The target was an ABM domain-containing protein from Paenibacillus.

Target sequence: MVIIHAYFHVRTDALEAFMEQTKPLIESSTAEPGNISYALYRDVDQPNVLIMVEEWKDEQAVAIHNETPHLLQFLHQTKPLLAKPIQLKKYTVQS

Starting binder sequence: SEDYRFFREMFEEILKDPKKAALLREVLRNFYPEYADRINEAGVPEEVIRLAFRSLMKNPGFRSALRAIRNSREPREKKVQRMYNVILFYLMTQ

Backbone model:
Amino acid sequence: MVIIHAYFHVRTDALEAFMEQTKPLIESSTAEPGNISYALYRDVDQPNVLIMVEEWKDEQAVAIHNETPHLLQFLHQTKPLLAKPIQLKKYTVQS
Amino acid sequence: SEDYRFFREMFEEILKDPKKAALLREVLRNFYPEYADRINEAGVPEEVIRLAFRSLMKNPGFRSALRAIRNSREPREKKVQRMYNVILFYLMTQ
Repeated sequence: MVIIHAYFHVRTDALEAFMEQTKPLIESSTAEPGNISYALYRDVDQPNVLIMVEEWKDEQAVAIHNETPHLLQFLHQTKPLLAKPIQLKKYTVQS
Repeated sequence: SEDYRFFREMFEEILKDPKKAALLREVLRNFYPEYADRINEAGVPEEVIRLAFRSLMKNPGFRSALRAIRNSREPREKKVQRMYNVILFYLMTQ
């Protein structure tokens, strides 16, 4: 199992637009055969900081996801809404 | 290198598609602002292609994806599409 944490720092006044773009991303990503879960969480103390928590069956599932049109469209459309580059952390569950 | 030769070949094929080329140039201008005036419809400077390759190859995920695509038995147009998606993914998530 592979866990992905993607951190988003959204610009002031861009949060609503960003949240709208996450809806089709989540819908399409949860429909991928290799996806276990795909959910967005908001920092309660930093309302413009969000994390996508993703669980994938294996590395191949992650590699397929990274090539999908729905992810590429999300990245392109949200790029101007972000204050910082997306921070990705990957964790492989071995046991 | 075999990795660079494949990357450059795919990069040139991407630039032949007007829609893919437009987005790739936009992303490269944002990532390499000091080259922005030289990244246009006339092309992408060789220095930028080399810089992008060196940066992307630092990521193990990109290295693995590049080699998997290169070694696959998929048609060339599929390899070009996959390399386009992978290049953009790793550039936009740096």

All structures and effects on binding were computed, and none was tested by experiment.

## Trial 1: p.Glu74Leu

The binder's Glu74 lay in a loop and made no lasting target contact. The p.Glu74Leu variant's predicted affinity increased greatly, and it became the running best. Leu74 made no lasting contact either, although binder Glu26 now packed against target His76. The effect may have been indirect, since the contacts hardly explained its size.

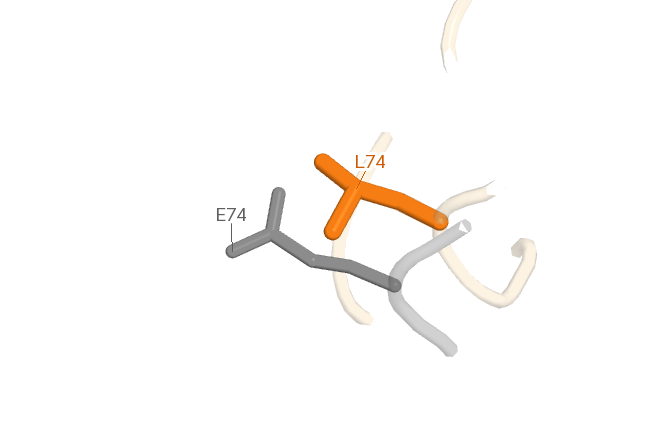
The p.Glu74Leu site, with the old side chain gray and the new one orange; target residues, blue in close-ups, are too distant to appear. The close-ups each come from a single predicted structure, whose polar contacts are dashed; the text counts only contacts that most of the models share.

## Trial 2: p.Met92Leu/p.Thr93Ile

In binder helix 6, Met92 lay against target Leu72, Leu75 and His76, and Thr93 against target Leu75 and Leu88. The prediction classed p.Met92Leu/p.Thr93Ile as affinity-enhancing, and both substitutions were carried forward.

Leu92 kept Leu75 and His76, while Ile93 retained threonine's partners. The backbones of binder Leu92 and Gln94 gained hydrogen bonds to target Lys79, and binder Glu26 stopped packing against His76. A better hydrophobic fit may have settled the helix end, but this trial could not apportion the credit.

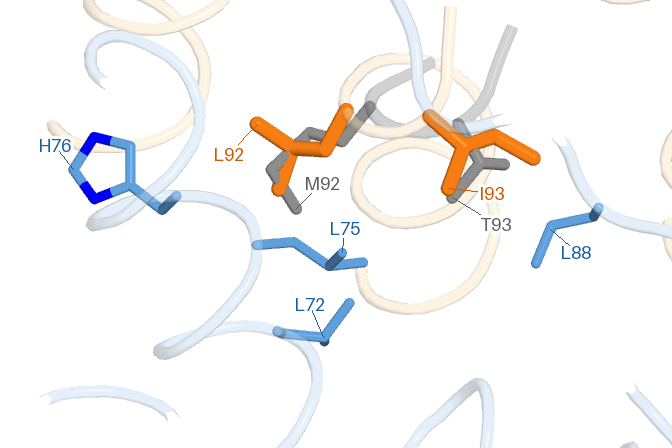
p.Met92Leu/p.Thr93Ile with target Leu72, Leu75, His76 and Leu88.

## Trial 3: p.Glu26Asn/p.Gln94Val

Glu26 in binder helix 2 hydrogen-bonded to target His76, and the terminal Gln94 made a backbone hydrogen bond to target Lys79. The p.Glu26Asn/p.Gln94Val variant was predicted to bind much less tightly than the running best and was dropped. Val94 preserved the backbone bond, whereas the shorter Asn26 only grazed His76. Losing the bond to histidine was a plausible cause, though not an isolated one.

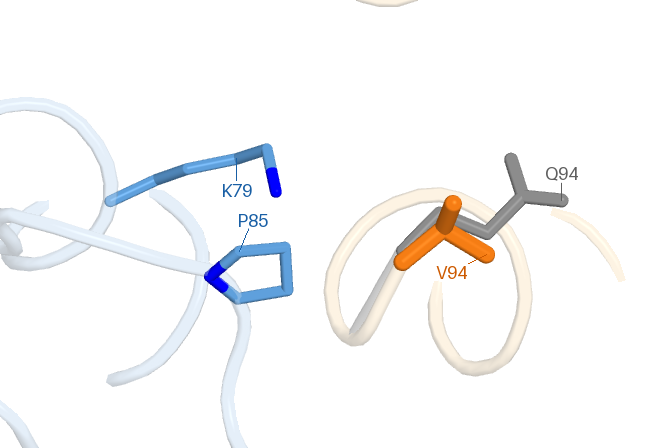
p.Gln94Val with target Lys79 and Pro85.

## Trial 4: p.Leu88Ala/p.Leu92Phe

In helix 6, the binder's Leu88 brushed target Leu72, while Leu92 contacted target Leu75, His76 and Lys79. Much weaker binding was computed for p.Leu88Ala/p.Leu92Phe, which was discarded. The binder could not be placed reliably, so its contacts were unknown. Shrinking one side chain while enlarging another a turn away may have spoiled the helix's fit.

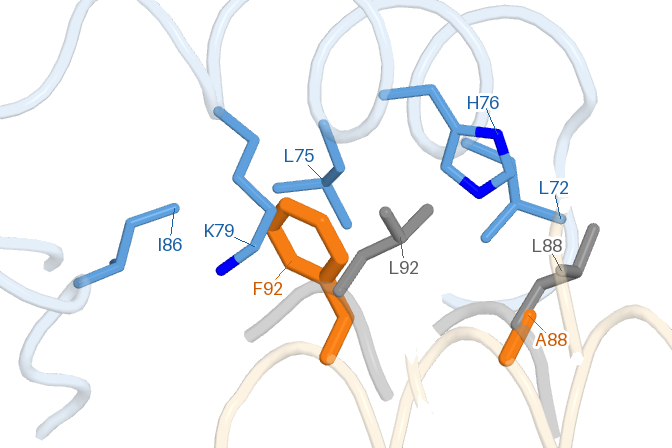
p.Leu88Ala/p.Leu92Phe with target Leu72, Leu75, His76, Lys79 and Ile86.

## Trial 5: p.Arg82His/p.Leu92Glu

Arg82 in binder helix 6 formed a salt bridge with target Glu67, and Leu92 rested on target Leu75 and His76. The p.Arg82His/p.Leu92Glu variant's predicted affinity decreased sharply, so the running best stood. No dependable binding arrangement emerged. A short, mostly neutral histidine probably could not sustain the salt bridge, and glutamate would have brought charge to a hydrophobic surface.

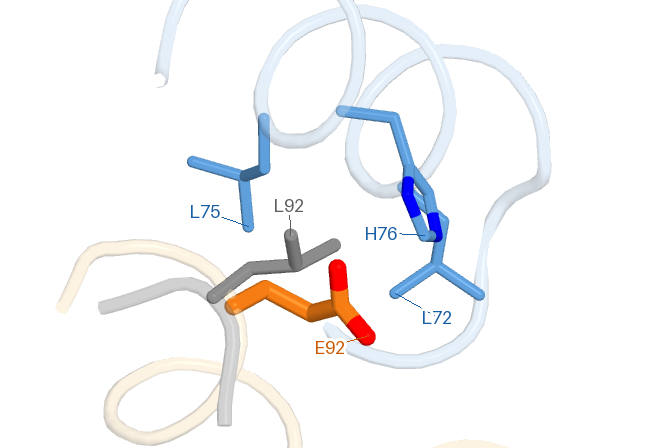
p.Leu92Glu with target Leu72, Leu75 and His76.

## Trial 6: p.Leu91Phe/p.Leu92Met

Binder Leu91 had no stable target partner, unlike its helix neighbor Leu92, which met target Leu75, His76 and Lys79. The p.Leu91Phe/p.Leu92Met mutant was predicted to be affinity-reducing and was not kept. Phe91 found no partner, and Met92 kept the packing but lost the backbone bond to Lys79. Flexible methionine may have positioned the helix end less well, although Phe91 could also have contributed.

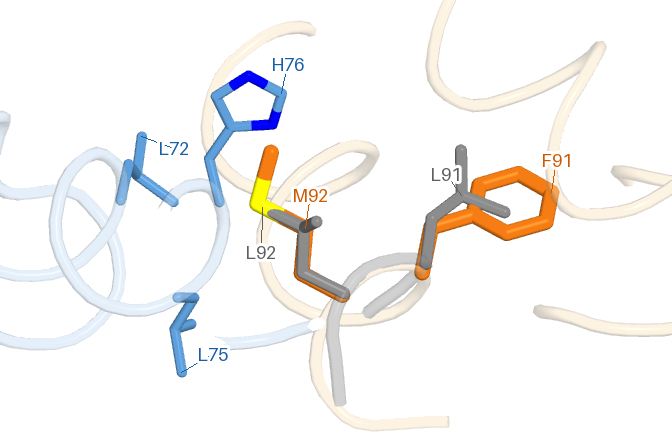
p.Leu91Phe/p.Leu92Met with target Leu72, Leu75 and His76.

## Trial 7: p.Val27Tyr

Val27 in binder helix 2 only just reached target His76. The modeled complex with p.Val27Tyr was less tightly bound than the running best, and valine stayed. Tyr27 packed against His76 and hydrogen-bonded to it, but binder Leu23 and Glu26 lost their hold on that histidine, as did Ile93 on target Leu75. The bulky ring apparently displaced more useful interactions than it supplied.

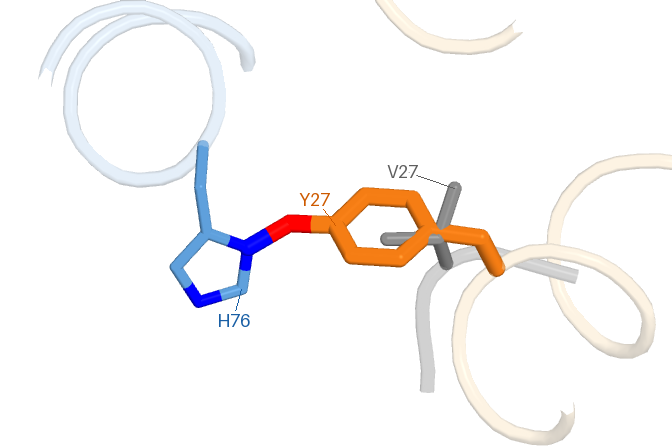
p.Val27Tyr with target His76.

## Trial 8: p.Leu23Phe/p.Leu92Ser

Leu23 in binder helix 2 leaned on target His76, which Leu92 also touched along with target Leu75 and Lys79. Computation gave much weaker binding for p.Leu23Phe/p.Leu92Ser, and it was set aside. Binder Phe23 and Glu26 packed against His76, but Ser92 retained only Leu75, which binder Ile93 no longer met. Small, polar serine probably covered this surface poorly, though its effect was not separated from that of Phe23.

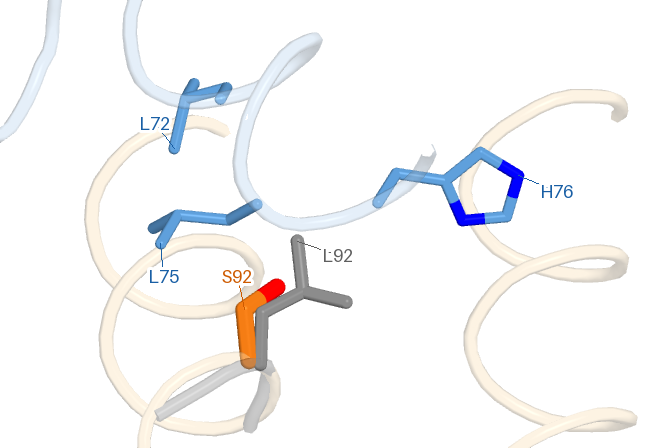
p.Leu92Ser with target Leu72, Leu75 and His76.

## Trial 9: p.Lys58Glu

Lys58 in binder helix 4 had no persistent target contact. The p.Lys58Glu variant's predicted affinity was roughly maintained, and the running best was unchanged. Glu58 also stayed clear of the target, which probably explained why reversing the charge mattered little.

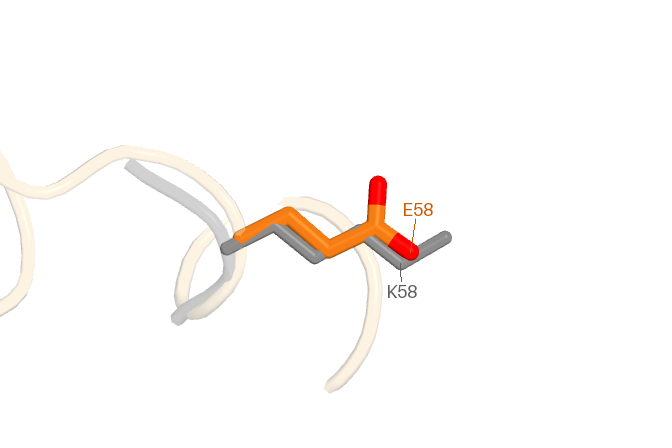
p.Lys58Glu, with no target residue near enough to draw.

## Trial 10: p.Asn30Asp/p.Phe31Asn

Neither Asn30 nor Phe31, both in binder helix 2, engaged the target steadily. The prediction classed p.Asn30Asp/p.Phe31Asn as affinity-enhancing, making it the running best.

Asp30 formed a salt bridge with target Lys79, while Asn31 and the backbone of binder Leu91 hydrogen-bonded to the same lysine. A lysine's charged amino group pairs well with oxygen acceptors, so this polar surrounding plausibly accounted for the gain.

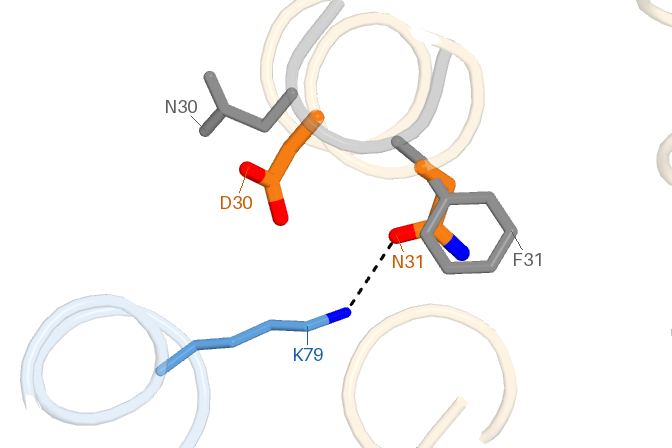
p.Asn30Asp/p.Phe31Asn with target Lys79.

## Trial 11: p.Asp30Asn/p.Ser55Ile

Binder Asp30 held the salt bridge to target Lys79, whereas Ser55 in helix 4 had no regular target contact. The p.Asp30Asn/p.Ser55Ile variant was expected to bind about as tightly as the running best and was not adopted. Neither new residue kept a target contact. Unless Ile55 compensated, the salt bridge was dispensable, pointing to position 31 as the likelier source of the preceding gain.

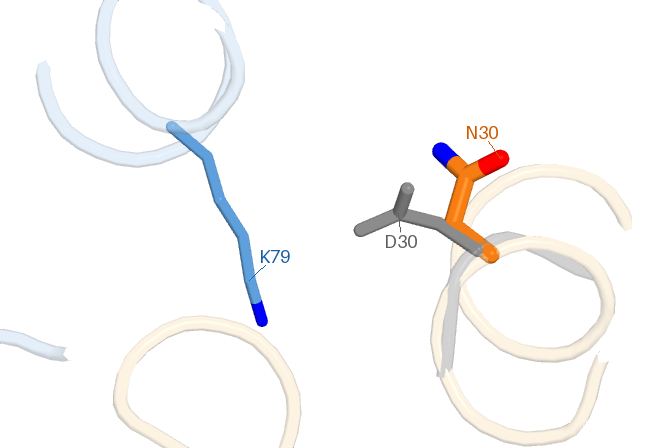
p.Asp30Asn with target Lys79.

## Trial 12: p.Leu23Met/p.Gln94Lys

Binder Leu23 packed against target His76, and Gln94 had its backbone bond to target Lys79. Essentially unaltered binding was computed for p.Leu23Met/p.Gln94Lys, which was not retained. Met23 preserved the packing, while Lys94 merely skimmed target Lys79 and Pro85. Methionine seemed an adequate hydrophobic replacement, and the terminal hydrogen bond appeared to matter little.

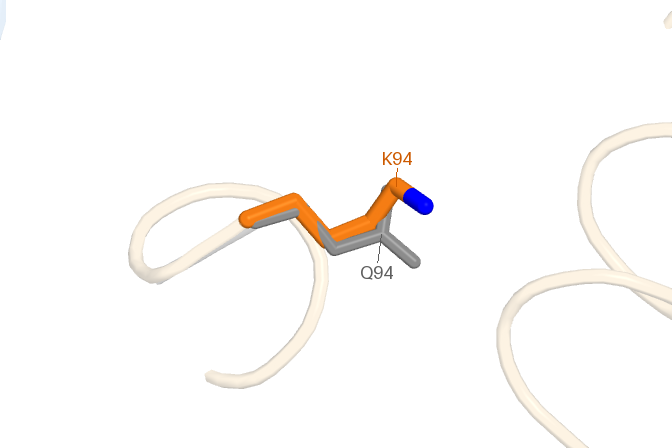
p.Gln94Lys, with no target residue near enough to draw.

## Trial 13: p.Leu23Asn/p.Glu26Ser

Binder Leu23 and Glu26 both held target His76, by packing and hydrogen bonding respectively. The p.Leu23Asn/p.Glu26Ser variant's predicted affinity decreased, and it was dropped. Both replacements made only glancing contact with His76, suggesting that these short polar side chains lacked the necessary surface and reach.

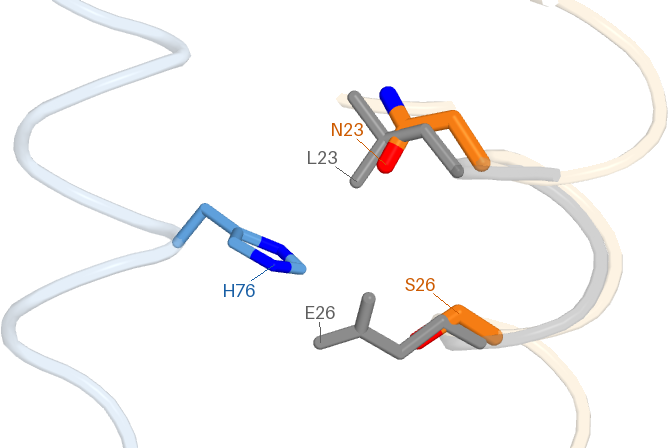
p.Leu23Asn/p.Glu26Ser with target His76.

## Trial 14: p.Glu12Arg/p.Pro60Glu

The binder's Glu12 in helix 1 and Pro60 in helix 5 lacked lasting target contacts. The p.Glu12Arg/p.Pro60Glu mutant was predicted to be roughly affinity-neutral, leaving the running best in place. Neither replacement engaged the target, consistent with tolerant positions outside the interface.

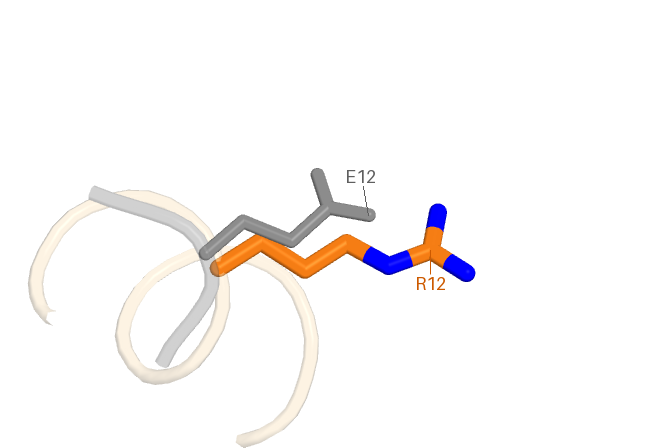
p.Glu12Arg, with no target residue near enough to draw.

## Trial 15: p.Arg82Tyr/p.Phe89Ile

In binder helix 6, Arg82 paired with target Glu67, and Phe89 sat against target Asn66, Leu71 and Leu75. The modeled complex with p.Arg82Tyr/p.Phe89Ile was far less tightly bound than the running best, and the variant was discarded.

Tyr82 scarcely reached Glu67. Ile89 kept phenylalanine's partners and added target Glu67 and Leu72. Binder Tyr84 and Leu88 gained packing against Leu72 as Asn85 lost it, and target Lys79 gained packing from binder Asp30 but lost its bonds to Leu91 and Gln94. The new contacts apparently could not offset the loss of the salt bridge, the Phe89 ring or those backbone bonds.

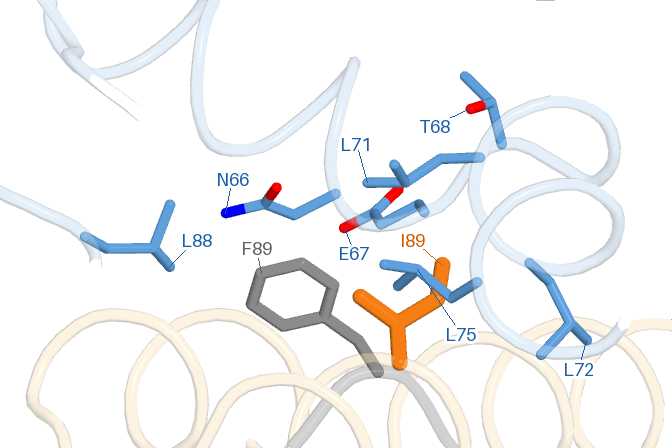
p.Phe89Ile with target Asn66, Glu67, Thr68, Leu71, Leu72, Leu75 and Leu88.

## Trial 16: p.Phe89Arg/p.Leu92Phe

Binder Phe89 touched target Asn66, Leu71 and Leu75, and Leu92 touched target Leu75, His76 and Lys79. Much weaker binding was computed for p.Phe89Arg/p.Leu92Phe, so neither substitution was kept.

Arg89 hydrogen-bonded to Asn66 but left the leucines. Phe92 spread across target Leu72, Leu75, His76 and Lys79, and binder Asp30, Tyr84 and Leu88 added packing. However, hydrogen bonds from binder positions 26, 91, 92 and 94 disappeared. Arginine probably suited the hydrophobic patch poorly, and the larger Phe92 may have shifted the helix end.

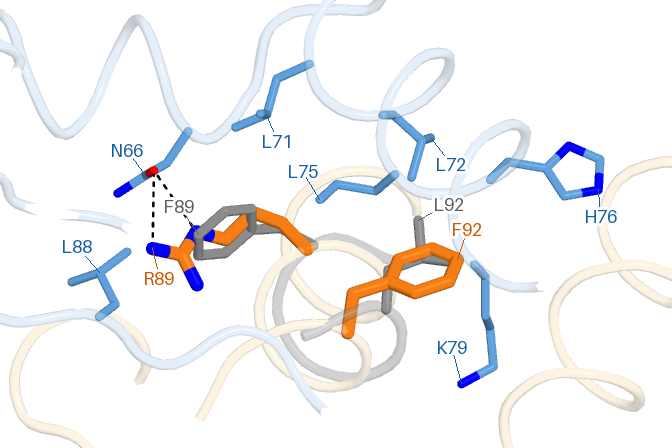
p.Phe89Arg/p.Leu92Phe with target Asn66, Leu71, Leu72, Leu75, His76, Lys79 and Leu88.

## Trial 17: p.Leu23His/p.Glu26Ser

Binder Leu23 lay against target His76, with Glu26 supplying a hydrogen bond. The p.Leu23His/p.Glu26Ser variant's predicted affinity decreased, and the running best stood. His23 had no stable target contact, and Ser26 only brushed His76. As in trial 13, a looser hold on histidine was the likely cause, but the shared serine left position 23's own contribution unresolved.

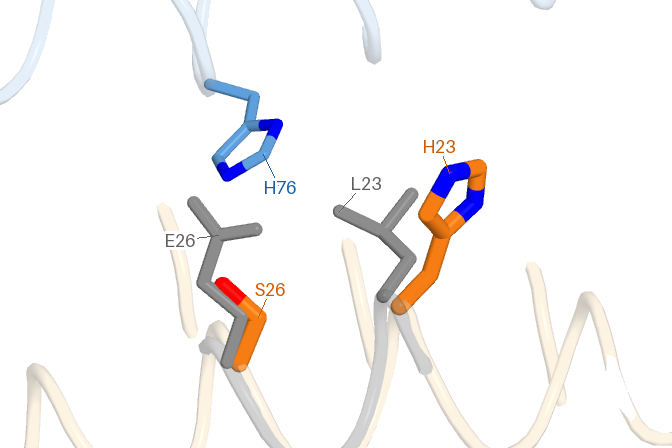
p.Leu23His/p.Glu26Ser with target His76.

## Trial 18: p.Glu12Arg/p.Ile93Thr

Binder Glu12 lay outside the interface, while Ile93 met target Leu75 and Leu88. The prediction classed p.Glu12Arg/p.Ile93Thr as roughly affinity-neutral, and it was not adopted. Arg12 found no partner and Thr93 kept both leucines, though binder Gln94 lost its bond to target Lys79. Either beta-branched residue seemed sufficient, suggesting that Leu92 had mattered more in trial 2.

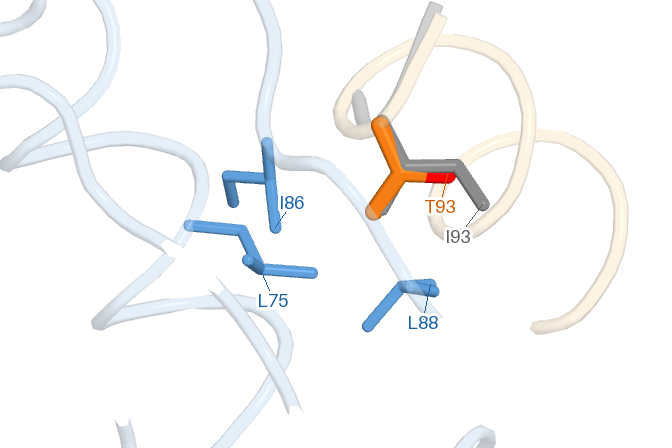
p.Ile93Thr with target Leu75, Ile86 and Leu88.

## The overall best and the target's preferences

The best design came from trial 10 and carried p.Asn30Asp/p.Phe31Asn/p.Glu74Leu/p.Met92Leu/p.Thr93Ile. It was predicted to bind far more tightly than the starting binder, with a confidently modeled interface.

Final binder sequence: SEDYRFFREMFEEILKDPKKAALLREVLRDNYPEYADRINEAGVPEEVIRLAFRSLMKNPGFRSALRAIRNSRLPREKKVQRMYNVILFYLLIQ

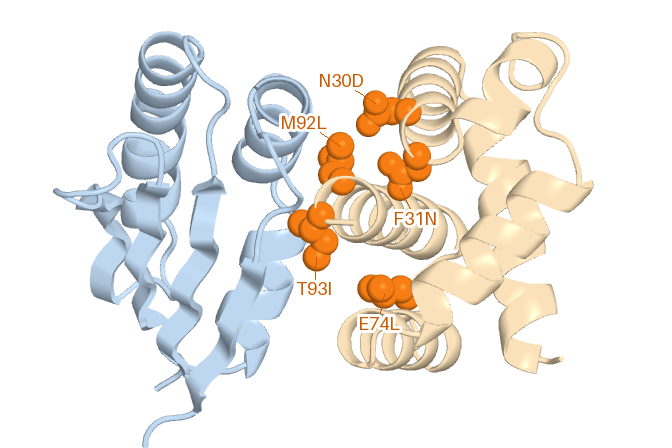
The final complex, with the target pale blue, the binder pale orange and side chains that differ from the start as orange spheres.

The predictions favored a hydrophobic face on binder helix 6 against the target's leucines: aromatic Phe89, leucine at 92, and isoleucine or threonine at 93. Alongside it, positively charged Arg82, supported by Asn85 and Val86, met target Glu67. On binder helix 2, they favored leucine or methionine at 23 and a long hydrogen-bonding side chain, Glu26, for target His76, with polar Asn31 for target Lys79. The charge at binder position 30 appeared optional, and Leu74 was favored for unclear reasons.

The predictions disfavored a bulky tyrosine at binder position 27. They also disfavored variants that replaced Arg82 or Phe89, shortened Glu26, or put a polar, charged or aromatic residue at 92, although each of those lessons rested on paired substitutions.